Client: A lone tryptophan sits among the helices at this site on FliJ, a flagellar protein from Ralstonia pickettii. What makes a good nanobody against that surface?

The target sequence is: MDELLRALASLQRSVVETETGLERLRAQYKDQSRAAADAAKMRLDVNAYRQGLRWLTALQAVMQEENAKLQALLEERVEVQAAYVTQQQKLDAMDQHRDDCIADYALEQSRRASAQADQDWIMRQGQPMLGADV

The starting nanobody is: QVQLQESGGGLVQAGGSLRLSCAASGNISGILITGWYRQAPGKEREFVAGITNGGTTDYADSVKGRFTISRDNAKNTVYLQMNSLKPEDTAVYYCAVNDLRSLSIGSGFGYWGQGTQVTVSS

Folding the sequences together gives this model.
């Protein structure tokens, strides 16, 4: 089941989107700050100036919020990534154990077949088998 | 492109309450800030309240304590609860959103609704 991989992919997309959004917000803040300063120099409109300051304050609040969201996403990505690695390690260990069991069974069948063949050969030769004791 | 639909306006007696709604549709993924503005006949459009996606709010001094802005992210809708209404609150109320793709100097909002009339009788 690839549920963890789907979650990791979704988190990675969210991280990239949030980082890209933050970069755009920083650029927008810089541009809007410059525009507000230029407008104030050329013609002072108290209402327009106050709205510009309110807008810049809202942008700063959004940048703080998006940065907090990014940090939370990065933490979650670390957790999901660790869970994925752990799950893969468990599956690999189970596969290795199963493969070892299959190999042990095949080796035992080979040993049994070889022992039978050796016993058949000895009987055809008619020679006594020299054993440890009787 | 973003479409904004205001609703909830109407006629109410002084001291009464109304709740305005601003439903956003279309390409809404870039909306981070929503605001309410109002314009009375013969006056300039003025800020009423604003809210960010993260829930940070701001209010004009004239409405602070009487109006509450809120957001339902599941419905992509922003509400303005207006209590203790006064005749001077009579205006057309406009919803506006900031979109990262739109660059408005001075206001910061790129899309506006059609407006909804609020009339407060004495």
């Amino acid at each position: 089941m690839d549920e963890l991989l789907r979650a990791l992919a979704s988190l990675q997309r969210s991280v990239v989107e949030t980082e890209t959004g933050l970069e755009r917000l920083r650029a927008q803040y810089k541009d809007q700050s410059r525009a507000a300063a230029d407008a104030a120099k050329m013609r002072l409109d108290v209402n327009a100036y106050r709205q510009g300051l309110r807008w810049l304050t809202a942008l700063q609040a959004v940048m703080q919020e998006e940065n907090a969201k990014l940090q939370a996403l990065l933490e979650e990505r670390v957790e999901v990534q660790a869970a994925y690695v752990t799950q893969q390690q468990k599956l690999d260990a189970m596969d290795q154990h199963r493969d070892d069991c299959i190999a042990d069974y095949a080796l035992e069948q080979s040993r049994r077949a070889s022992a039978q063949a050796d016993q058949d050969w000895i009987m055809r030769q008619g020679q006594p088998m020299l054993g440890a004791d009787v | 492109q973003v479409q904004l639909q205001e609703s909830g306006g109407g006629l109410v007696q002084a001291g009464g309450s109304l709740r305005l709604s601003c439903a956003a549709s279309g390409n809404i993924s870039g909306i981070l800030i929503t605001g309410w503005y109002r314009q009375a006949p013969g006056k300039e459009r003025e800020f009423v309240a604003g809210i960010t996606n993260g829930g940070t709010t701001d209010y004009a001094d004239s409405v602070k304590g009487r109006f509450t802005i809120s957001r339902d992210n599941a419905k992509n809708t922003v509400y303005l609860q207006m209590n203790s209404l006064k005749p001077e609150d009579t205006a057309v109320y406009y919803c506006a959103v900031n979109d990262l793709r739109s660059l408005s100097i001075g206001s910061g909002f790129g899309y506006w609704g059609q407006g909804t009339q609020v009339t407060v009788s004495s």

Consultant: We can take it trial by trial, comparing each variant with the baseline, the best design so far. All structures and outcomes here are computed predictions, not assay results. Numbering is sequential along each chain, with no antibody scheme, and every substitution is in the nanobody.

Client: The first trial pairs I33Y with I105N. Ile33 in CDR1 rests against the target's Trp55, Ala58 and Val62, while Ile105 in CDR3 has no consistent contact.

Consultant: The pair is predicted to be beneficial and becomes the baseline. Tyr33 keeps Trp55 and Ala58 but loses Val62, and Asn105 makes no lasting contact either. The contacts don't explain the gain, and neither substitution can be credited alone.

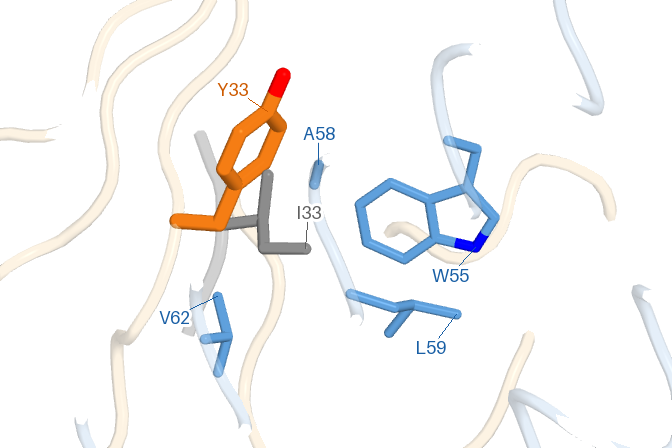
I33Y beside target Trp55, Ala58, Leu59 and Val62, with the old side chain gray, the new one orange and target residues blue. Throughout, dashed lines are the polar contacts of just the one model drawn; the text counts only contacts that most of the models share.

Client: What about T52F? Thr52 in CDR2 touches the target's Val62 and Glu65 and hydrogen-bonds to the glutamate.

Consultant: It is predicted to be severely damaging, with no reliable binding pose. Phenylalanine has no hydroxyl to offer Glu65, and its ring is probably too bulky here.

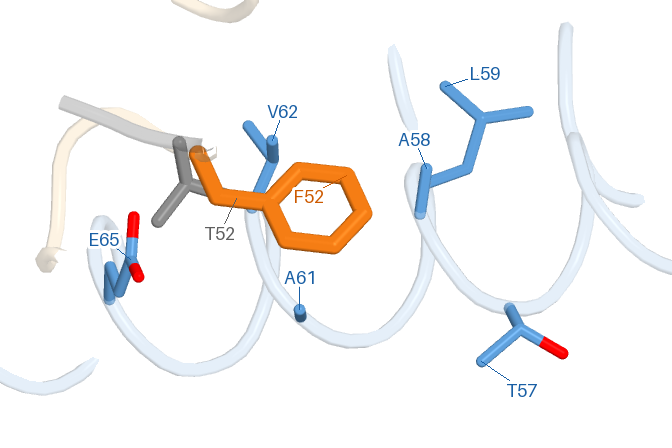
T52F, overlaid on the earlier pose, with target Thr57, Ala58, Leu59, Ala61, Val62 and Glu65.

Client: And G54V? Gly54, also in CDR2, bonds to the target's Glu65 through its backbone.

Consultant: This variant underperforms badly in silico and cannot be placed with confidence. Glycine allows backbone shapes that valine resists, so the turn may no longer present itself properly to Glu65.

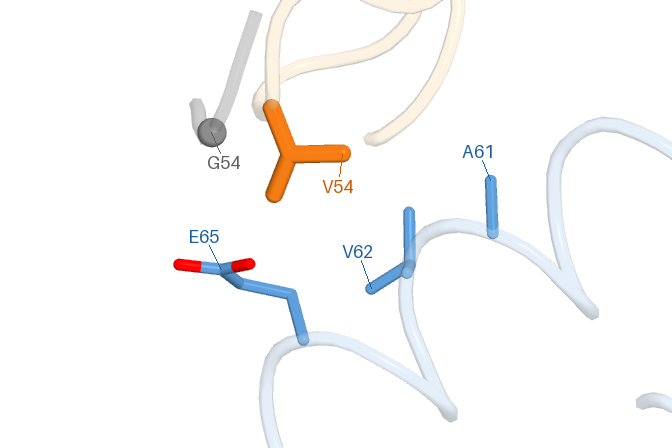
G54V near target Ala61, Val62 and Glu65.

Client: Next come L32A and N98D. In the baseline, CDR1's Leu32 lies against target Val62 and Glu66, and CDR3's Asn98 against target Trp55.

Consultant: Together they are predicted to be highly deleterious, leaving the pose uncertain. Alanine may cover too little of Val62, or aspartate may put an unpaired charge beside the tryptophan. The trial can't separate the two.

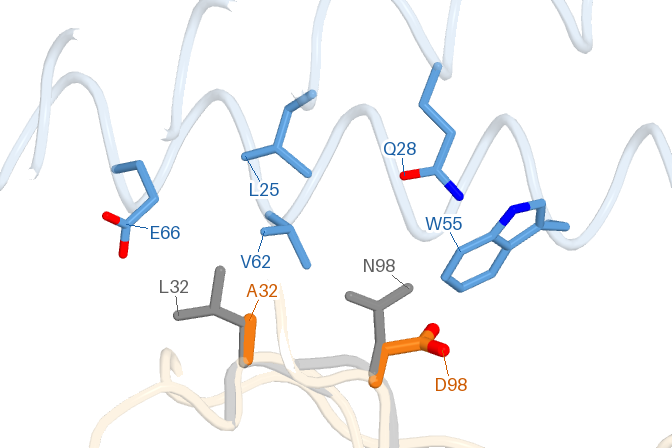
L32A and N98D, overlaid on the earlier pose, with target Leu25, Gln28, Trp55, Val62 and Glu66.

Client: How does T52N fare, replacing the threonine that meets the target's Val62 and Glu65?

Consultant: Far below the baseline in silico, and without a dependable pose. Asparagine can donate hydrogen bonds, so polarity alone seems insufficient. Threonine's compact shape probably positions both a hydroxyl and a packing surface.

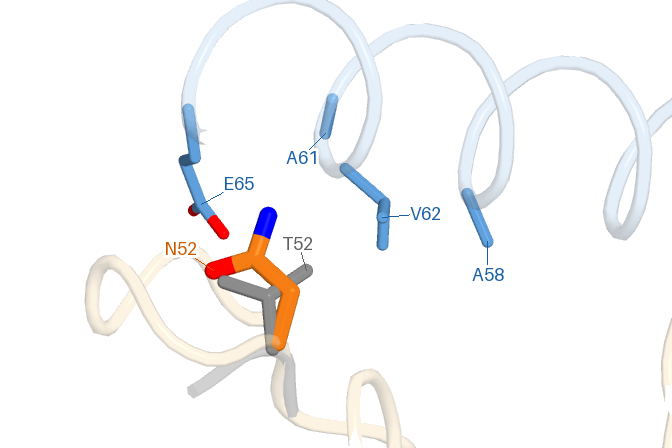
T52N, overlaid on the earlier pose, with target Ala58, Ala61, Val62 and Glu65.

Client: Then there is R101N. Arg101 in CDR3 only grazes the target's Arg24.

Consultant: That substitution is predicted to be advantageous and is carried forward. Asn101 hydrogen-bonds to Arg24, plausibly replacing repulsion between two positive charges with a neutral partner. Elsewhere, the nanobody's Leu103 gains contact with target Trp55 while its Asn98 loses it.

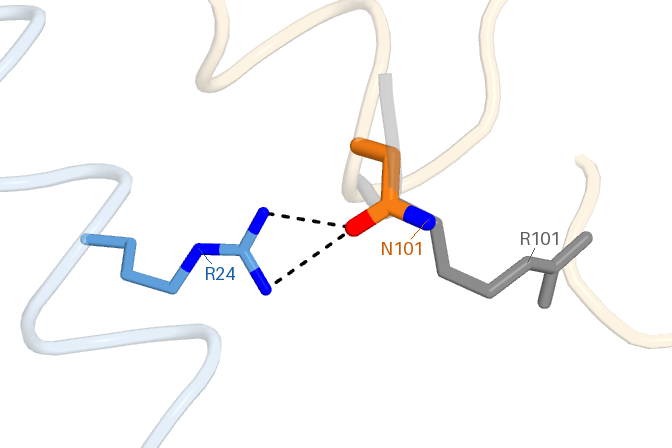
R101N beside target Arg24.

Client: What happens with G54P and G106P? Gly54 has its backbone bond to target Glu65, and CDR3's Gly106 just brushes target Gln28.

Consultant: The prediction is strongly deleterious, and no convincing pose emerges. Proline lacks a backbone NH and restricts loop shape, which could disturb either loop.

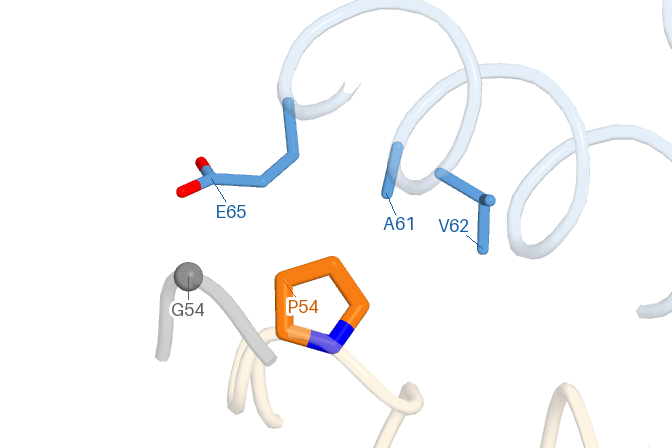
G54P near target Ala61, Val62 and Glu65.

Client: Consider T52V with N101G. Thr52 packs against target Val62 and bonds to Glu65, while Asn101 bonds to target Arg24.

Consultant: This combination underperforms by a wide margin in silico, with its placement unresolved. Valine resembles threonine in shape but lacks the hydroxyl, and glycine has no side chain for Arg24. Either missing bond could matter.

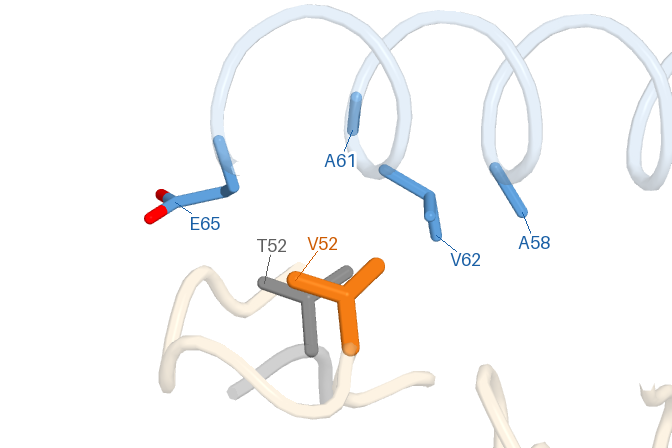
T52V near target Ala58, Ala61, Val62 and Glu65.

Client: Now Y33L and L100R. Tyr33 contacts the target's Trp55 and Ala58, and CDR3's Leu100 its Gly21 and Leu25.

Consultant: The variant outperforms the baseline in silico and takes its place. Leu33 keeps both contacts, so they don't require an aromatic ring. Arg100 retains Gly21, gives up Leu25 and forms a salt bridge with target Glu66, although it also approaches the positive target Lys69. The nanobody's Ser107 now touches Trp55 too. The salt bridge is a plausible source of the gain, but the substitutions aren't tested separately.

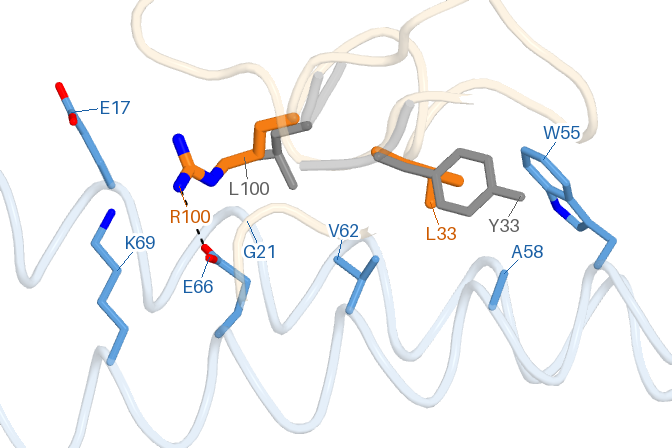
L100R and Y33L with target Glu17, Gly21, Trp55, Ala58, Val62, Glu66 and Lys69.

Client: What of L103E and F109I, both in CDR3? Leu103 nestles among target Leu25, Trp55, Leu59 and Val62, and Phe109 leans on Trp55.

Consultant: They are predicted to be very damaging, and the complex has no trustworthy pose. Burying glutamate in that hydrophobic patch would probably be costly, and isoleucine may cover the tryptophan less well than phenylalanine.

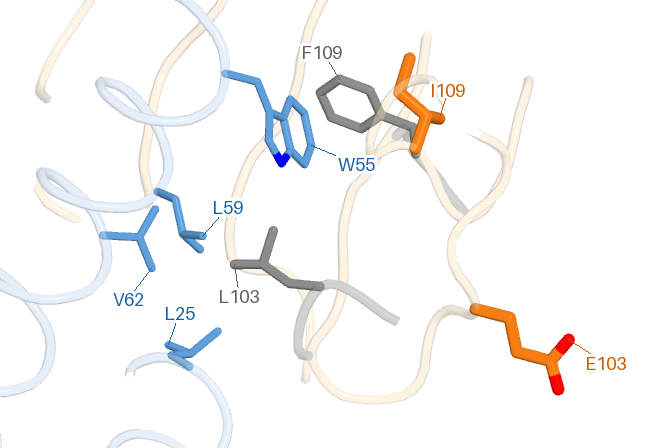
L103E and F109I, overlaid on the earlier pose, with target Leu25, Trp55, Leu59 and Val62.

Client: Another trial combines G54D and L103F, changing the glycine bonded to target Glu65 and the leucine in that same patch.

Consultant: In silico it underperforms severely, again without a settled pose. Aspartate could strain the turn and repel Glu65. Phenylalanine is hydrophobic but may not fit the leucine's space, though its own effect is unknown.

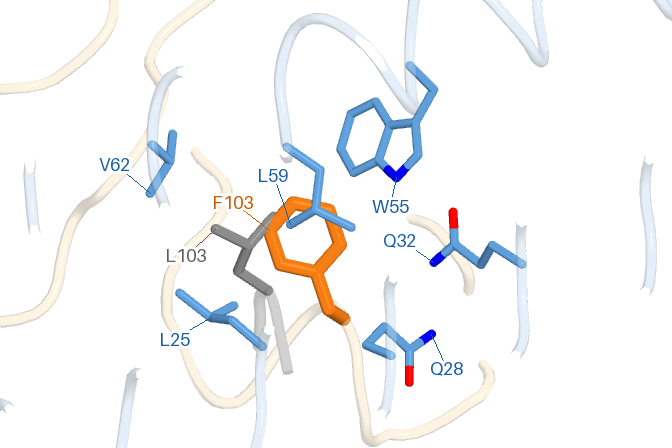
L103F, overlaid on the earlier pose, with target Leu25, Gln28, Gln32, Trp55, Leu59 and Val62.

Client: And L32T with L103Y? Leu32 touches target Val62 and Glu66, while Leu103 touches target Leu25, Trp55, Leu59 and Val62.

Consultant: The pair is predicted to be strongly damaging, and the nanobody shifts position. Thr32 keeps only Val62, and Tyr103 moves to the target's Gln28 and Asp31. Arg100 loses its salt bridge and Ser107 its Trp55 contact. The nanobody's Asn98 picks up target Gln28 and Trp55, but its Glu44 comes near the like-charged target Asp45. Tyrosine may be too large for the patch, although Thr32 could contribute to the shift.

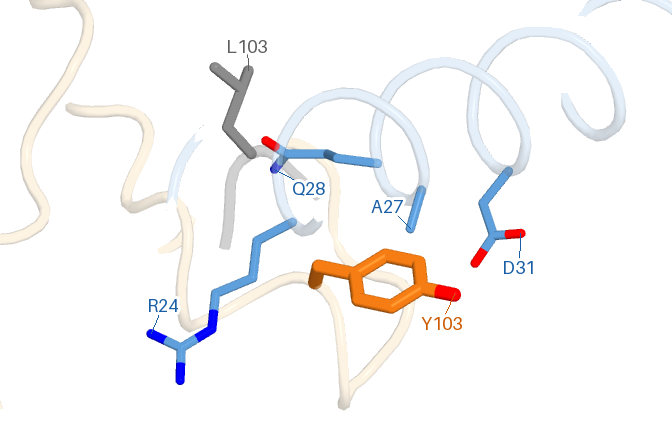
L103Y, with the old binder overlaid on the new pose, near target Arg24, Ala27, Gln28 and Asp31.

Client: How about D58M and S104P? CDR2's Asp58 packs against target Arg54 and forms a salt bridge with it, and CDR3's Ser104 touches target Arg24.

Consultant: No credible pose is found for this variant, which is predicted to be highly deleterious. Methionine cannot pair with the arginine's charge, and proline may distort CDR3. Either could be responsible.

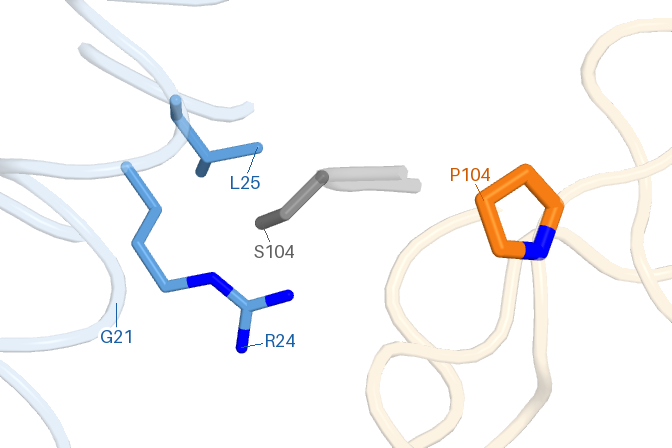
S104P, overlaid on the earlier pose, with target Gly21, Arg24 and Leu25.

Client: Take G54L and T56Q, in CDR2. Gly54's backbone and Thr56 both bond to target Glu65, and Thr56 also touches target Ala61.

Consultant: The result underperforms heavily in silico, in a displaced pose. Leu54 packs against target Ala61, Val62 and Glu65, and Gln56 against target Ala58, but the Glu65 hydrogen bonds from positions 52, 54 and 56 all disappear. In CDR1, Leu32 trades target Val62 for Leu25, and Leu33 gains target Leu25 and Leu59. Framework Phe47 leaves target Arg54. The added packing apparently cannot make up for the lost bonds.

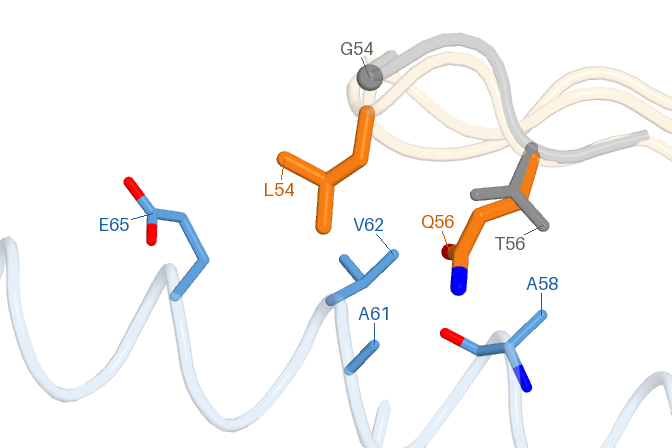
T56Q and G54L, with the old binder overlaid on the new pose, near target Ala58, Ala61, Val62 and Glu65.

Client: What about L32F with Y59K? Leu32 sits against target Val62 and Glu66, and CDR2's Tyr59 makes a backbone hydrogen bond to target Arg54.

Consultant: These substitutions are predicted to be severely deleterious, with no well-defined pose. Phenylalanine may crowd the helix. Lysine could in principle keep the backbone bond, but it adds positive charge near Arg54. The cause remains open.

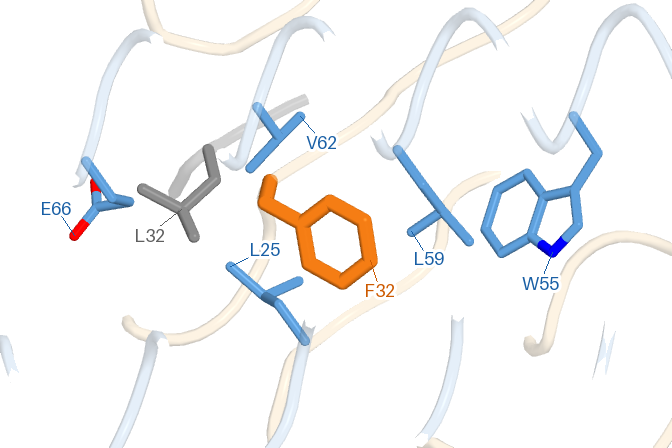
L32F near target Leu25, Trp55, Leu59, Val62 and Glu66.

Client: Which design comes out best overall?

Consultant: The baseline from the ninth trial, which differs from the start by I33L, L100R, R101N and I105N. It far outperforms the starting nanobody in silico, though its predicted interface carries only moderate confidence.

Its sequence is: QVQLQESGGGLVQAGGSLRLSCAASGNISGILLTGWYRQAPGKEREFVAGITNGGTTDYADSVKGRFTISRDNAKNTVYLQMNSLKPEDTAVYYCAVNDRNSLSNGSGFGYWGQGTQVTVSS

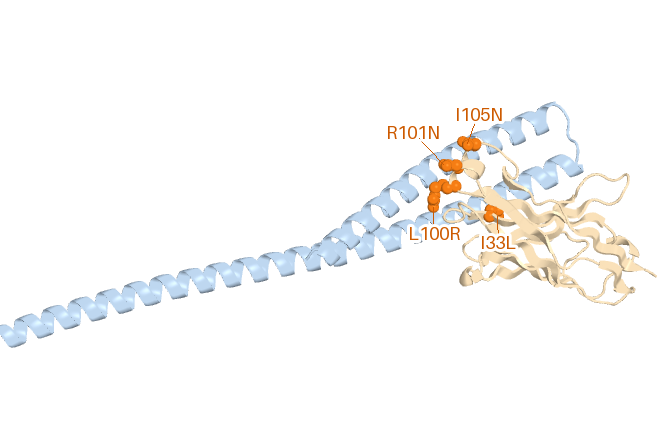
The final complex, with the target pale blue, the binder pale orange and side chains that differ from the start as orange spheres.

Client: So what does this target want from a binder?

Consultant: The predictions favor hydrophobic packing around the target's Trp55 and Val62, bordered by well-matched polar partners. In the nanobody, Leu103 fills the central patch, Leu32 covers Val62, and Leu33, Ser107 and Phe109 surround Trp55. Every variant replacing Leu32 or Leu103 fares much worse, though each carries a second substitution.

For the target's Glu65, they favor a compact CDR2 with Thr52, Gly54 and Thr56 supplying hydrogen bonds. The evidence is clearest at 52 and 54, where single substitutions are predicted to be very damaging.

Around the edge, target Arg54 is met by the nanobody's Asp58, Phe47 and Tyr59 backbone, and target Glu66 by Arg100. Target Arg24 suits neutral polar residues, with Asn101 and Asn105 both bonding to it in the final model.

The predictions argue against positive charge facing Arg24 and against replacing Thr52 or Gly54. More tentatively, they discourage charged or aromatic residues at 103, prolines in these loops, and giving up the salt bridge at 58.